User: Here are a ribosomal-protein-alanine N-acetyltransferase from Actinomycetes and a 70-residue minibinder designed against it.

Target: MAGVNHRLRPMRRIDVDPVMALERALFAEDAWSEAMLRDEMSRSSRHYLVAEAVPPEGTARAEEPDGAAAAPIIGYAGLRAVPPEGDVQTIAVARSAWGSGVGTALLTELLAEAARREVTDVFLEVRSDNPRARELYRRFGFVEIGVRRGYYKDADAIVMRRSHPAGSGAAEGSEGVDEDPEKKTR

Starting binder: SRRAELSAAIEEFIRRQLRDEGLTPEDAYHRAGRVFLPYGVDDEQVLEVLSRIYPEAADPEFAARLRSRP

The two are predicted to dock like this:
Amino acid sequence: MAGVNHRLRPMRRIDVDPVMALERALFAEDAWSEAMLRDEMSRSSRHYLVAEAVPPEGTARAEEPDGAAAAPIIGYAGLRAVPPEGDVQTIAVARSAWGSGVGTALLTELLAEAARREVTDVFLEVRSDNPRARELYRRFGFVEIGVRRGYYKDADAIVMRRSHPAGSGAAEGSEGVDEDPEKKTR
Amino acid sequence: SRRAELSAAIEEFIRRQLRDEGLTPEDAYHRAGRVFLPYGVDDEQVLEVLSRIYPEAADPEFAARLRSRP
Repeated sequence: MAGVNHRLRPMRRIDVDPVMALERALFAEDAWSEAMLRDEMSRSSRHYLVAEAVPPEGTARAEEPDGAAAAPIIGYAGLRAVPPEGDVQTIAVARSAWGSGVGTALLTELLAEAARREVTDVFLEVRSDNPRARELYRRFGFVEIGVRRGYYKDADAIVMRRSHPAGSGAAEGSEGVDEDPEKKTR
Repeated sequence: SRRAELSAAIEEFIRRQLRDEGLTPEDAYHRAGRVFLPYGVDDEQVLEVLSRIYPEAADPEFAARLRSRP
């Protein structure tokens, strides 16, 4: 099967419980606390998104159901924008949706929002032992600029930067189906 | 010493970010980490310097917020 259809939207308070369930499932003892997630969502410099699963085309017209029950959350991401700099705070995709382009869609939208906020340099940290994630970010135009030693309990962080004058970034929209298993950035 | 010279430069930089740019201590921390990364300065040295200016940065909860960005 090709993958799961998805739709992006801003993260809302009602999403906290399903996002925390994914956070714990994906990151276990390295998961953010609920308090940390809520603090991130409360700050005006932040921009948090969720990816909802969308029924396959041809499904009978679905009414917008009661919010909590109908559209499973299959991914999320967050940006911190302090122009001219920004940071990808997190990107995560449910294992059931790996290979569906969800992580690529999330990163694309974070970079678009960074541009709207006049961010010209976006930074992220990725585990030194996660070469697939490092390669994905390179395809989006991120360049490795240094190492933060001991940043993670059991690994260093590779610091990457994407610099772009206002306008479209390179490499997004490629066949990036790898937003998934290298979620060791945490 | 080289470490002491770097710490003094980091302190001057952070004070400018807080005073002249109106940034939060969190923002000044992140910017300092990037500026001094090529000189081999680690996050702990930046946090030590920030703690001299903004004592609340010595609180483990503050430090945890600055680090846990997977």

How does the binder sit?

Expert: Mostly on its second helix. Binder E26, D27, R31 and R34 form salt bridges with target R46, R80, E85 and D87, respectively. Binder H30 rests on target R80, and binder L37 on target G146 and V159. Beyond that helix, binder D43 pairs with target R148, and the terminal P70 lies against target W32. All structures and outcomes here are predicted rather than measured.

User: What happens in a trial of D to L at position 27 and D to H at position 43?

Expert: Computed binding goes down sharply. The aspartates pair with target R80 and R148, so losing their charges may be the cause, but the variant cannot be placed reliably. The starting design remains the template, meaning the best design so far.

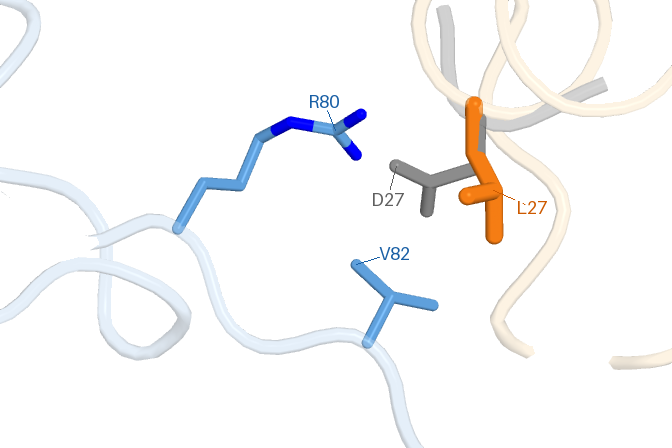
D to L at position 27 on the earlier pose, near target R80 and V82, with the old side chain gray, the new orange and target residues blue. These views use one predicted model apiece and draw its polar contacts as dashes; the text follows the consensus of the predictions, so the two can differ.

User: And L to A at position 37, D to N at 43 and S to E at 68?

Expert: That variant is inferior by the score and is dropped. It shortens the leucine lying against target G146 and V159 and neutralizes the partner of target R148. With its pose uncertain, no single substitution can be blamed.

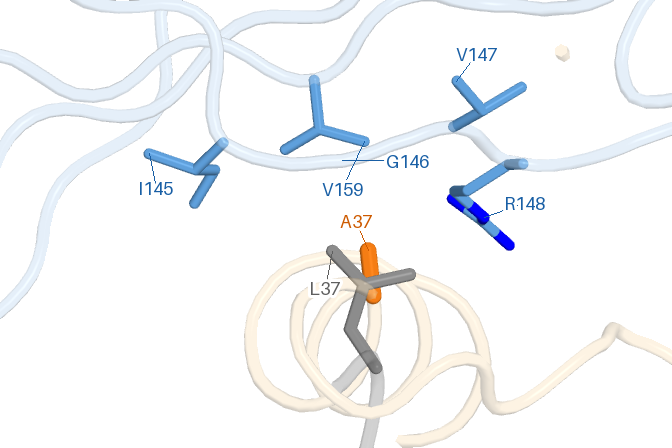
L to A at position 37, near target I145, G146 and V159.

User: What about L to M at position 18 with P to A at 70?

Expert: The pair comes out ahead in the prediction and becomes the template. Position 18 makes no lasting contact either way. Where proline lay on target W32, alanine nestles against target V88, L124 and Y137, with backbone hydrogen bonds to E125 and Y137. Binder S68 and R69 gain contacts too. Removing proline frees a backbone NH and plausibly lets the tail settle, though the substitutions are not tested separately.

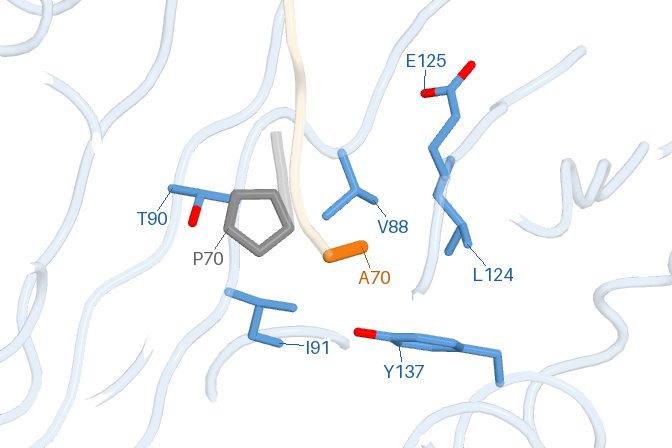
P to A at position 70 on the new pose, near target V88, L124, E125 and Y137.

User: What does R to H at position 34 do?

Expert: Computed binding goes up, and histidine is kept. Arginine bridges to target D87 and E125 but sits near the positive R80 and R148. Histidine hydrogen-bonds to target D87 and still touches F123, probably with less repulsion.

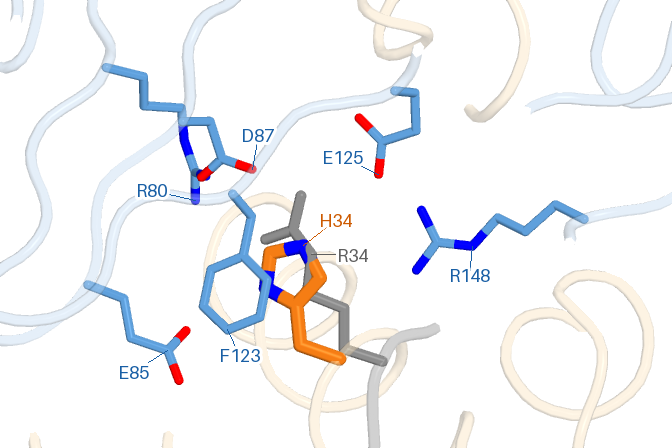
R to H at position 34, among target R80, D87, F123 and R148.

User: How about E to K at position 26 with A to S at 70?

Expert: This is computed to be unfavorable, so the template stands. Lysine pairs with target D39 but faces a like charge in R43, the glutamate's former partner. Serine hydrogen-bonds to target E125 and Y137 while losing packing against V88 and L124. Either trade could be costly.

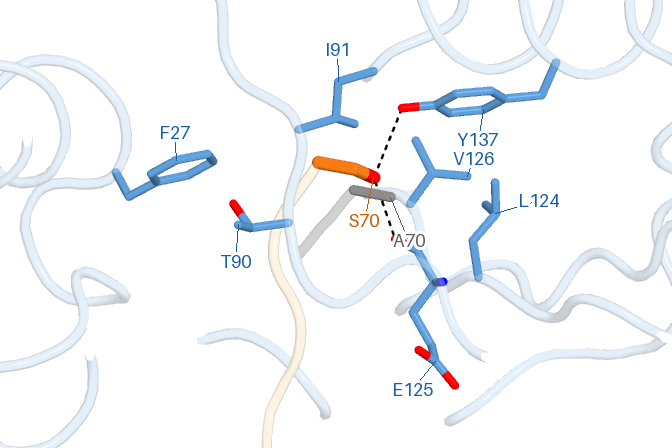
A to S at position 70, near target L124, E125 and Y137.

User: And E to D at position 26 alone?

Expert: Computed binding is essentially unchanged, and E26 stays. Both acids reach target R43, suggesting that this salt bridge tolerates a shorter side chain.

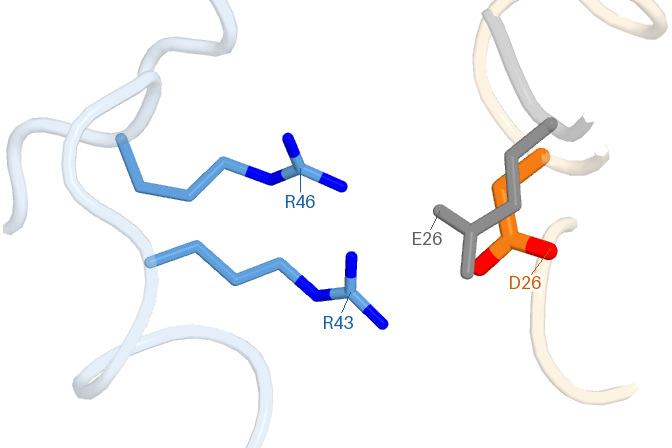
E to D at position 26, beside target R43 and R46.

User: What comes of A to E at position 4, G to A at 33 and D to A at 43?

Expert: The result is superior by the score, and all three enter the template. Position 4 has no stable contact, and 33 only grazes target R148 before and after, though alanine may steady the helix. Binder A43 packs against target Y151, which aspartate only brushes. Binder R65 also gains a salt bridge with target D39. The credit cannot be divided.

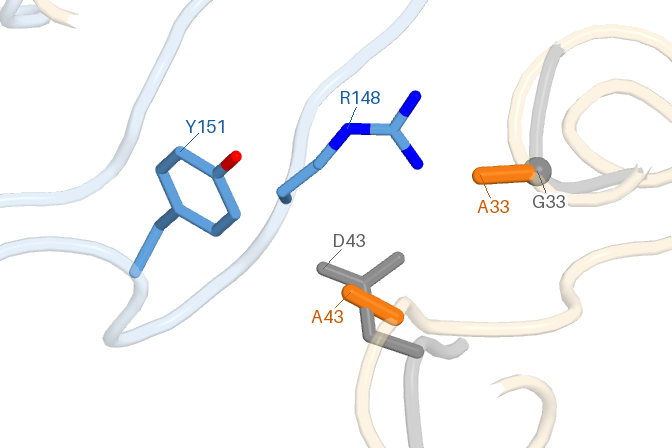
D to A at position 43 and G to A at 33, near target R148 and Y151.

User: What about S to A at position 68 with A to I at 70?

Expert: It comes out far behind in the prediction, and neither is kept. Position 68 loses its contacts with target Q89 and E125. Isoleucine touches target V88, T90 and Y137 but gives up L124 and the backbone bond to E125, perhaps because it is too bulky to sit as alanine does.

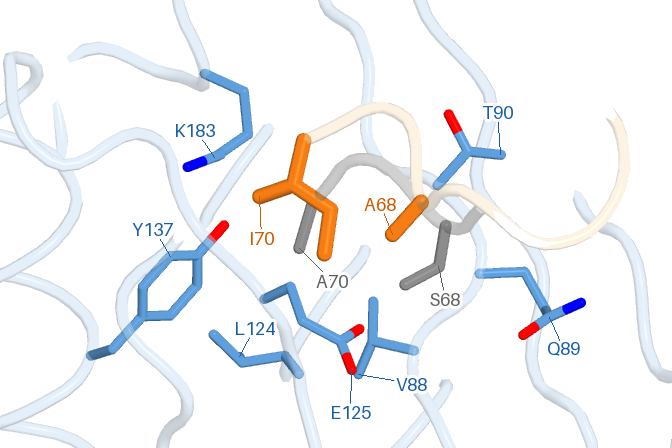
A to I at position 70 and S to A at 68, near target Q89, L124, E125 and Y137.

User: And R to N at position 69?

Expert: Computed binding goes down steeply, so R69 stays. Arginine forms a salt bridge with target E23, lies against F27, W32 and Y152, and hydrogen-bonds to D30, Q89 and T90. Asparagine holds none of these, and the pose shifts. The long, positive side chain appears to anchor the tail in an aromatic and acidic site.

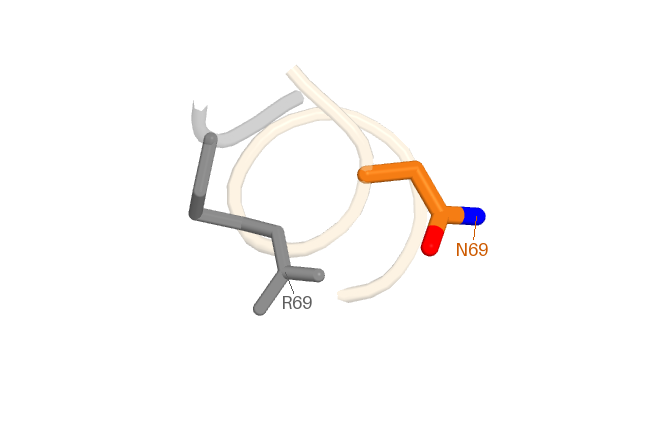
R to N at position 69 on the new pose, with no target residue close enough to draw.

User: How does L to I at position 23 with H to R at 34 fare?

Expert: It is far inferior by the score and is discarded. Isoleucine loses a faint contact with target V82. Arginine bridges to target E85 and D87 but again approaches R80, while binder R31 loses its bonds to the target backbone at V82 and P83. This fits the earlier preference for histidine, although position 23 may contribute.

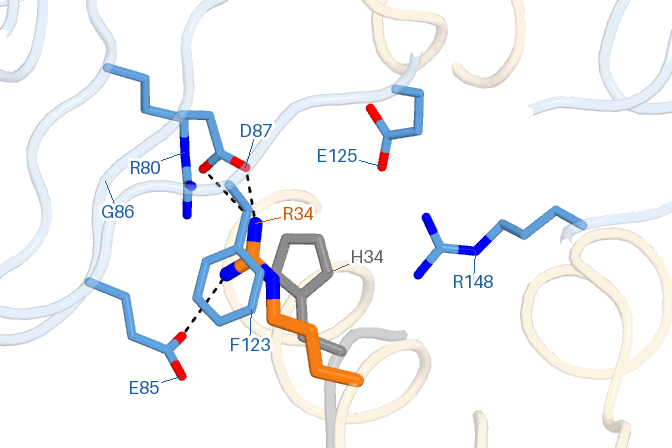
H to R at position 34, among target R80, E85, D87 and F123.

User: What about A to R at position 64?

Expert: The prediction comes out level, so the template keeps alanine. Alanine skims target W32 and M36, whereas arginine rests on M36 and bonds to the backbone of target A31. The contacts do not explain why this brings no gain.

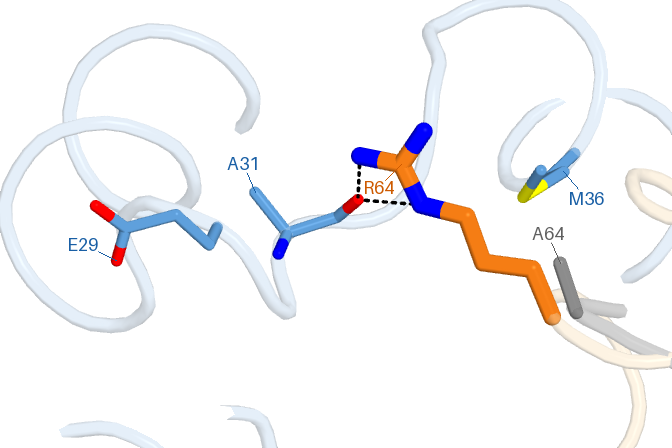
A to R at position 64, near target E29, A31 and M36.

User: And R to W at position 67 with A to V at 70?

Expert: Together they are computed to be strongly unfavorable, and the template holds. Tryptophan still touches target Y151 but loses the backbone bond to W32. Valine retains only target Y137, and binder R69 loses a hydrogen bond to target T90. Added bulk at either position may unseat the tail.

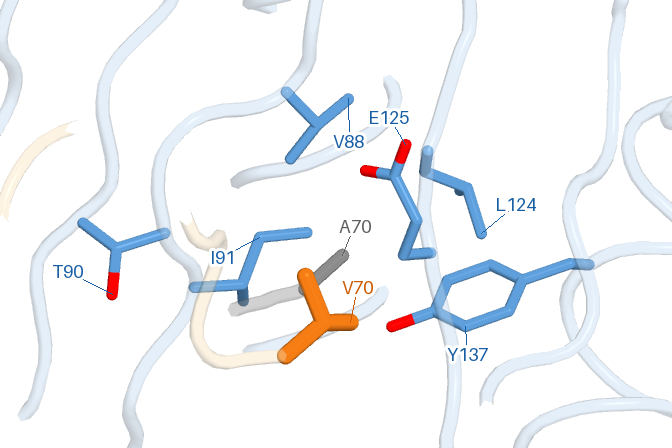
A to V at position 70, near target V88, L124, E125 and Y137.

User: What happens with R to G at position 65 and S to G at 68?

Expert: Computed binding goes up, and both glycines carry forward. Position 65 gives up packing against target M36 and a salt bridge with D39, but escapes the like charge of R43. Position 68 loses target Q89 and E125, keeping its backbone bond to Y152. Lost contacts alone do not explain a gain; reduced repulsion or a more pliable backbone might.

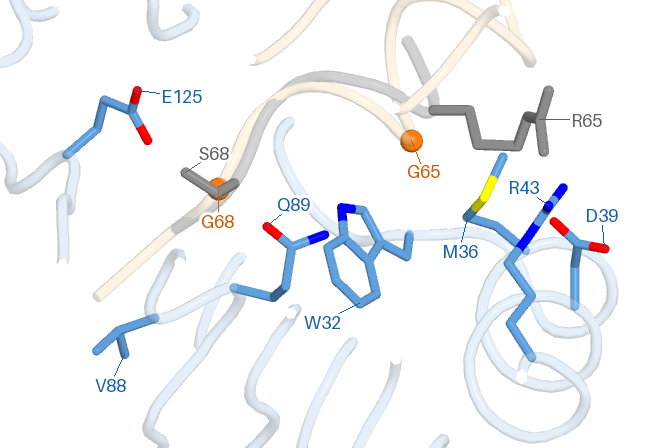
S to G at position 68 and R to G at 65, near target M36, D39, R43, Q89 and E125.

User: How about R to I at position 67?

Expert: Isoleucine comes out behind in the prediction, so arginine remains. It preserves the contacts with target W32 and Y151 and even adds Y152, which leaves the decline unexplained.

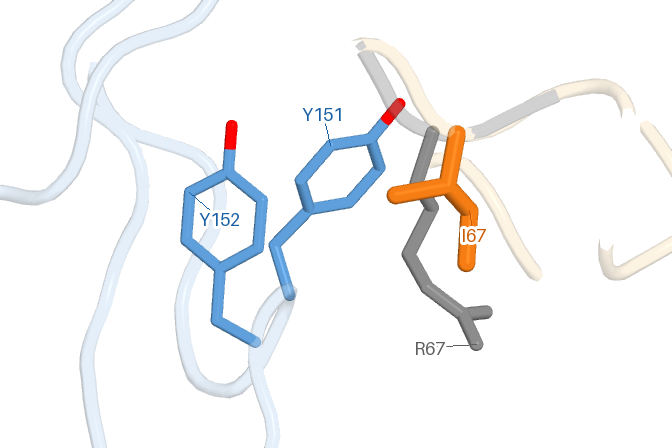
R to I at position 67, beside target Y151 and Y152.

User: And G to V at position 68 with A to N at 70?

Expert: By the score this is far inferior, and neither is adopted. Valine presses against target Q89 and E125, and its backbone bond moves from Y152 to Y151. Asparagine hydrogen-bonds to target E125 and Y137 but loses L124. Binder R69 again loses a bond to target T90, suggesting little room for larger neighbors.

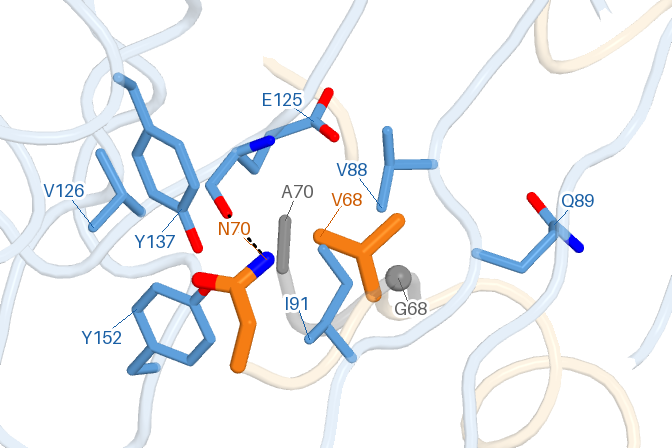
A to N at position 70 and G to V at 68, near target Q89, E125, Y137 and Y152.

User: What does E to W at position 26 do?

Expert: Computed binding goes down, and glutamate is retained. Tryptophan lies against target R43 but cannot form the salt bridge. Since aspartate is tolerated, negative charge seems to be what counts, even with target D39 nearby.

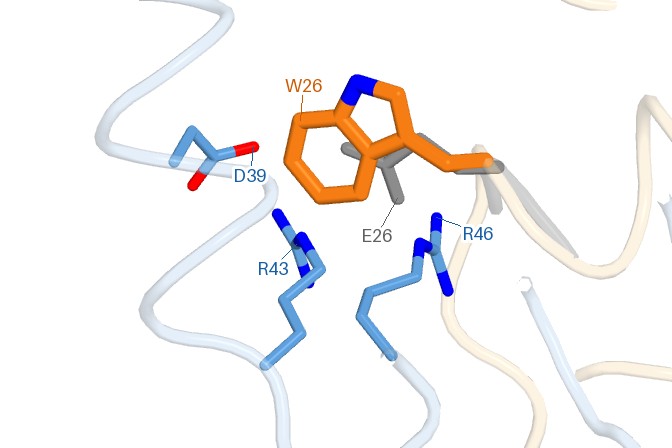
E to W at position 26, near target D39, R43 and R46.

User: What about R to H at position 67, G to D at 68 and R to Y at 69?

Expert: This trial falls far behind in the prediction, leaving the template unchanged. The pose shifts: histidine contacts target W32, aspartate hardly engages, and tyrosine rests on target Y151 in place of arginine's whole network. Losing binder R69 could suffice, judging from the asparagine trial, but the other substitutions may add to the cost.

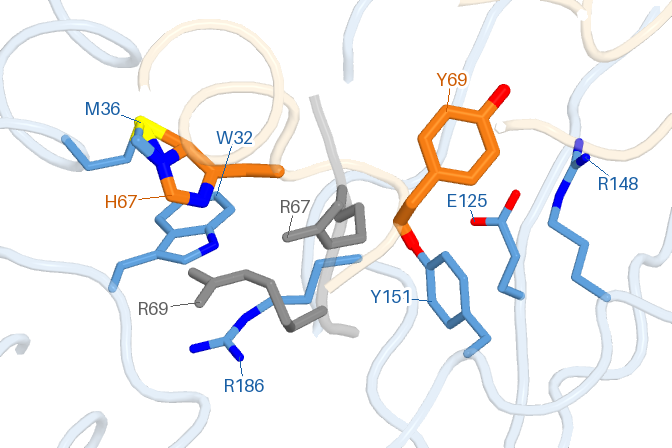
R to Y at position 69 and R to H at 67 on the new pose, near target W32, E125 and Y151.

User: And A to R at position 64 on the current template?

Expert: Here it is computed to be favorable and is kept. Arginine retains alanine's backbone bond to target W32 and adds packing against M36 and a bond to the A31 backbone. Binder E61 also reaches target M36, and binder R67 bonds to the backbone of target Y151. The same substitution made no difference before the glycines at 65 and 68 arrived, so its value apparently depends on them, perhaps because the adjacent positive charge is gone.

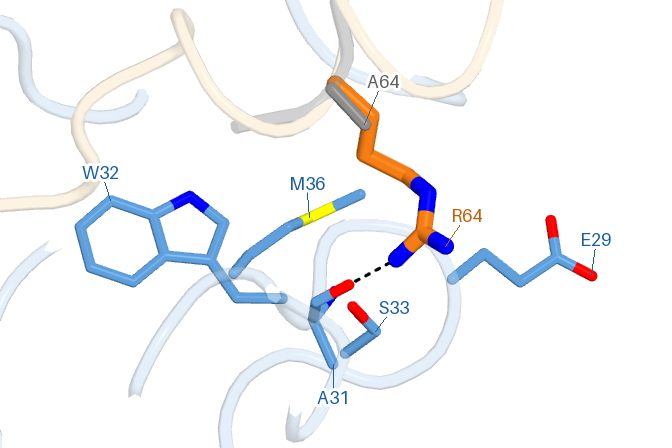
A to R at position 64, near target A31, W32 and M36.

User: Which design is best overall?

Expert: The one from that trial, which is far superior to the start by the score and has a confidently predicted interface. It carries E4, M18, A33, H34, A43, R64, G65, G68 and A70.

Final binder: SRREELSAAIEEFIRRQMRDEGLTPEDAYHRAAHVFLPYGVDAEQVLEVLSRIYPEAADPEFARGLRGRA

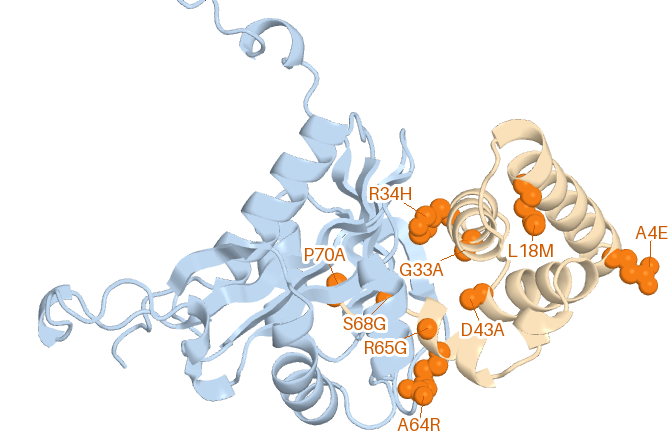
The final complex, with the target pale blue, the binder pale orange and side chains that differ from the start as orange spheres.

User: So what does this target want from a binder?

Expert: The predictions favor a charge-matched helix and a closely fitted tail. On the helix, they favor an acid at 26 for target R43, and histidine over arginine at 34, where target D87 lies near positive residues. Binder D27 pairs with target R46 and R80, binder R31 with target E85, and the nonpolar binder L37 and A43 rest on target V159 and Y151, respectively, though none of these is tested alone.

Toward the tail, they favor arginine at 69, reaching target E23 among aromatic rings, arginine at 67, and arginine at 64 once 65 and 68 are glycine. Small residues flanking binder R69, glycine at 68 and alanine at 70, fare best, although that evidence comes from combined substitutions. The predictions argue against replacing binder R69, enlarging its neighbors or removing the acids at 26 and 27.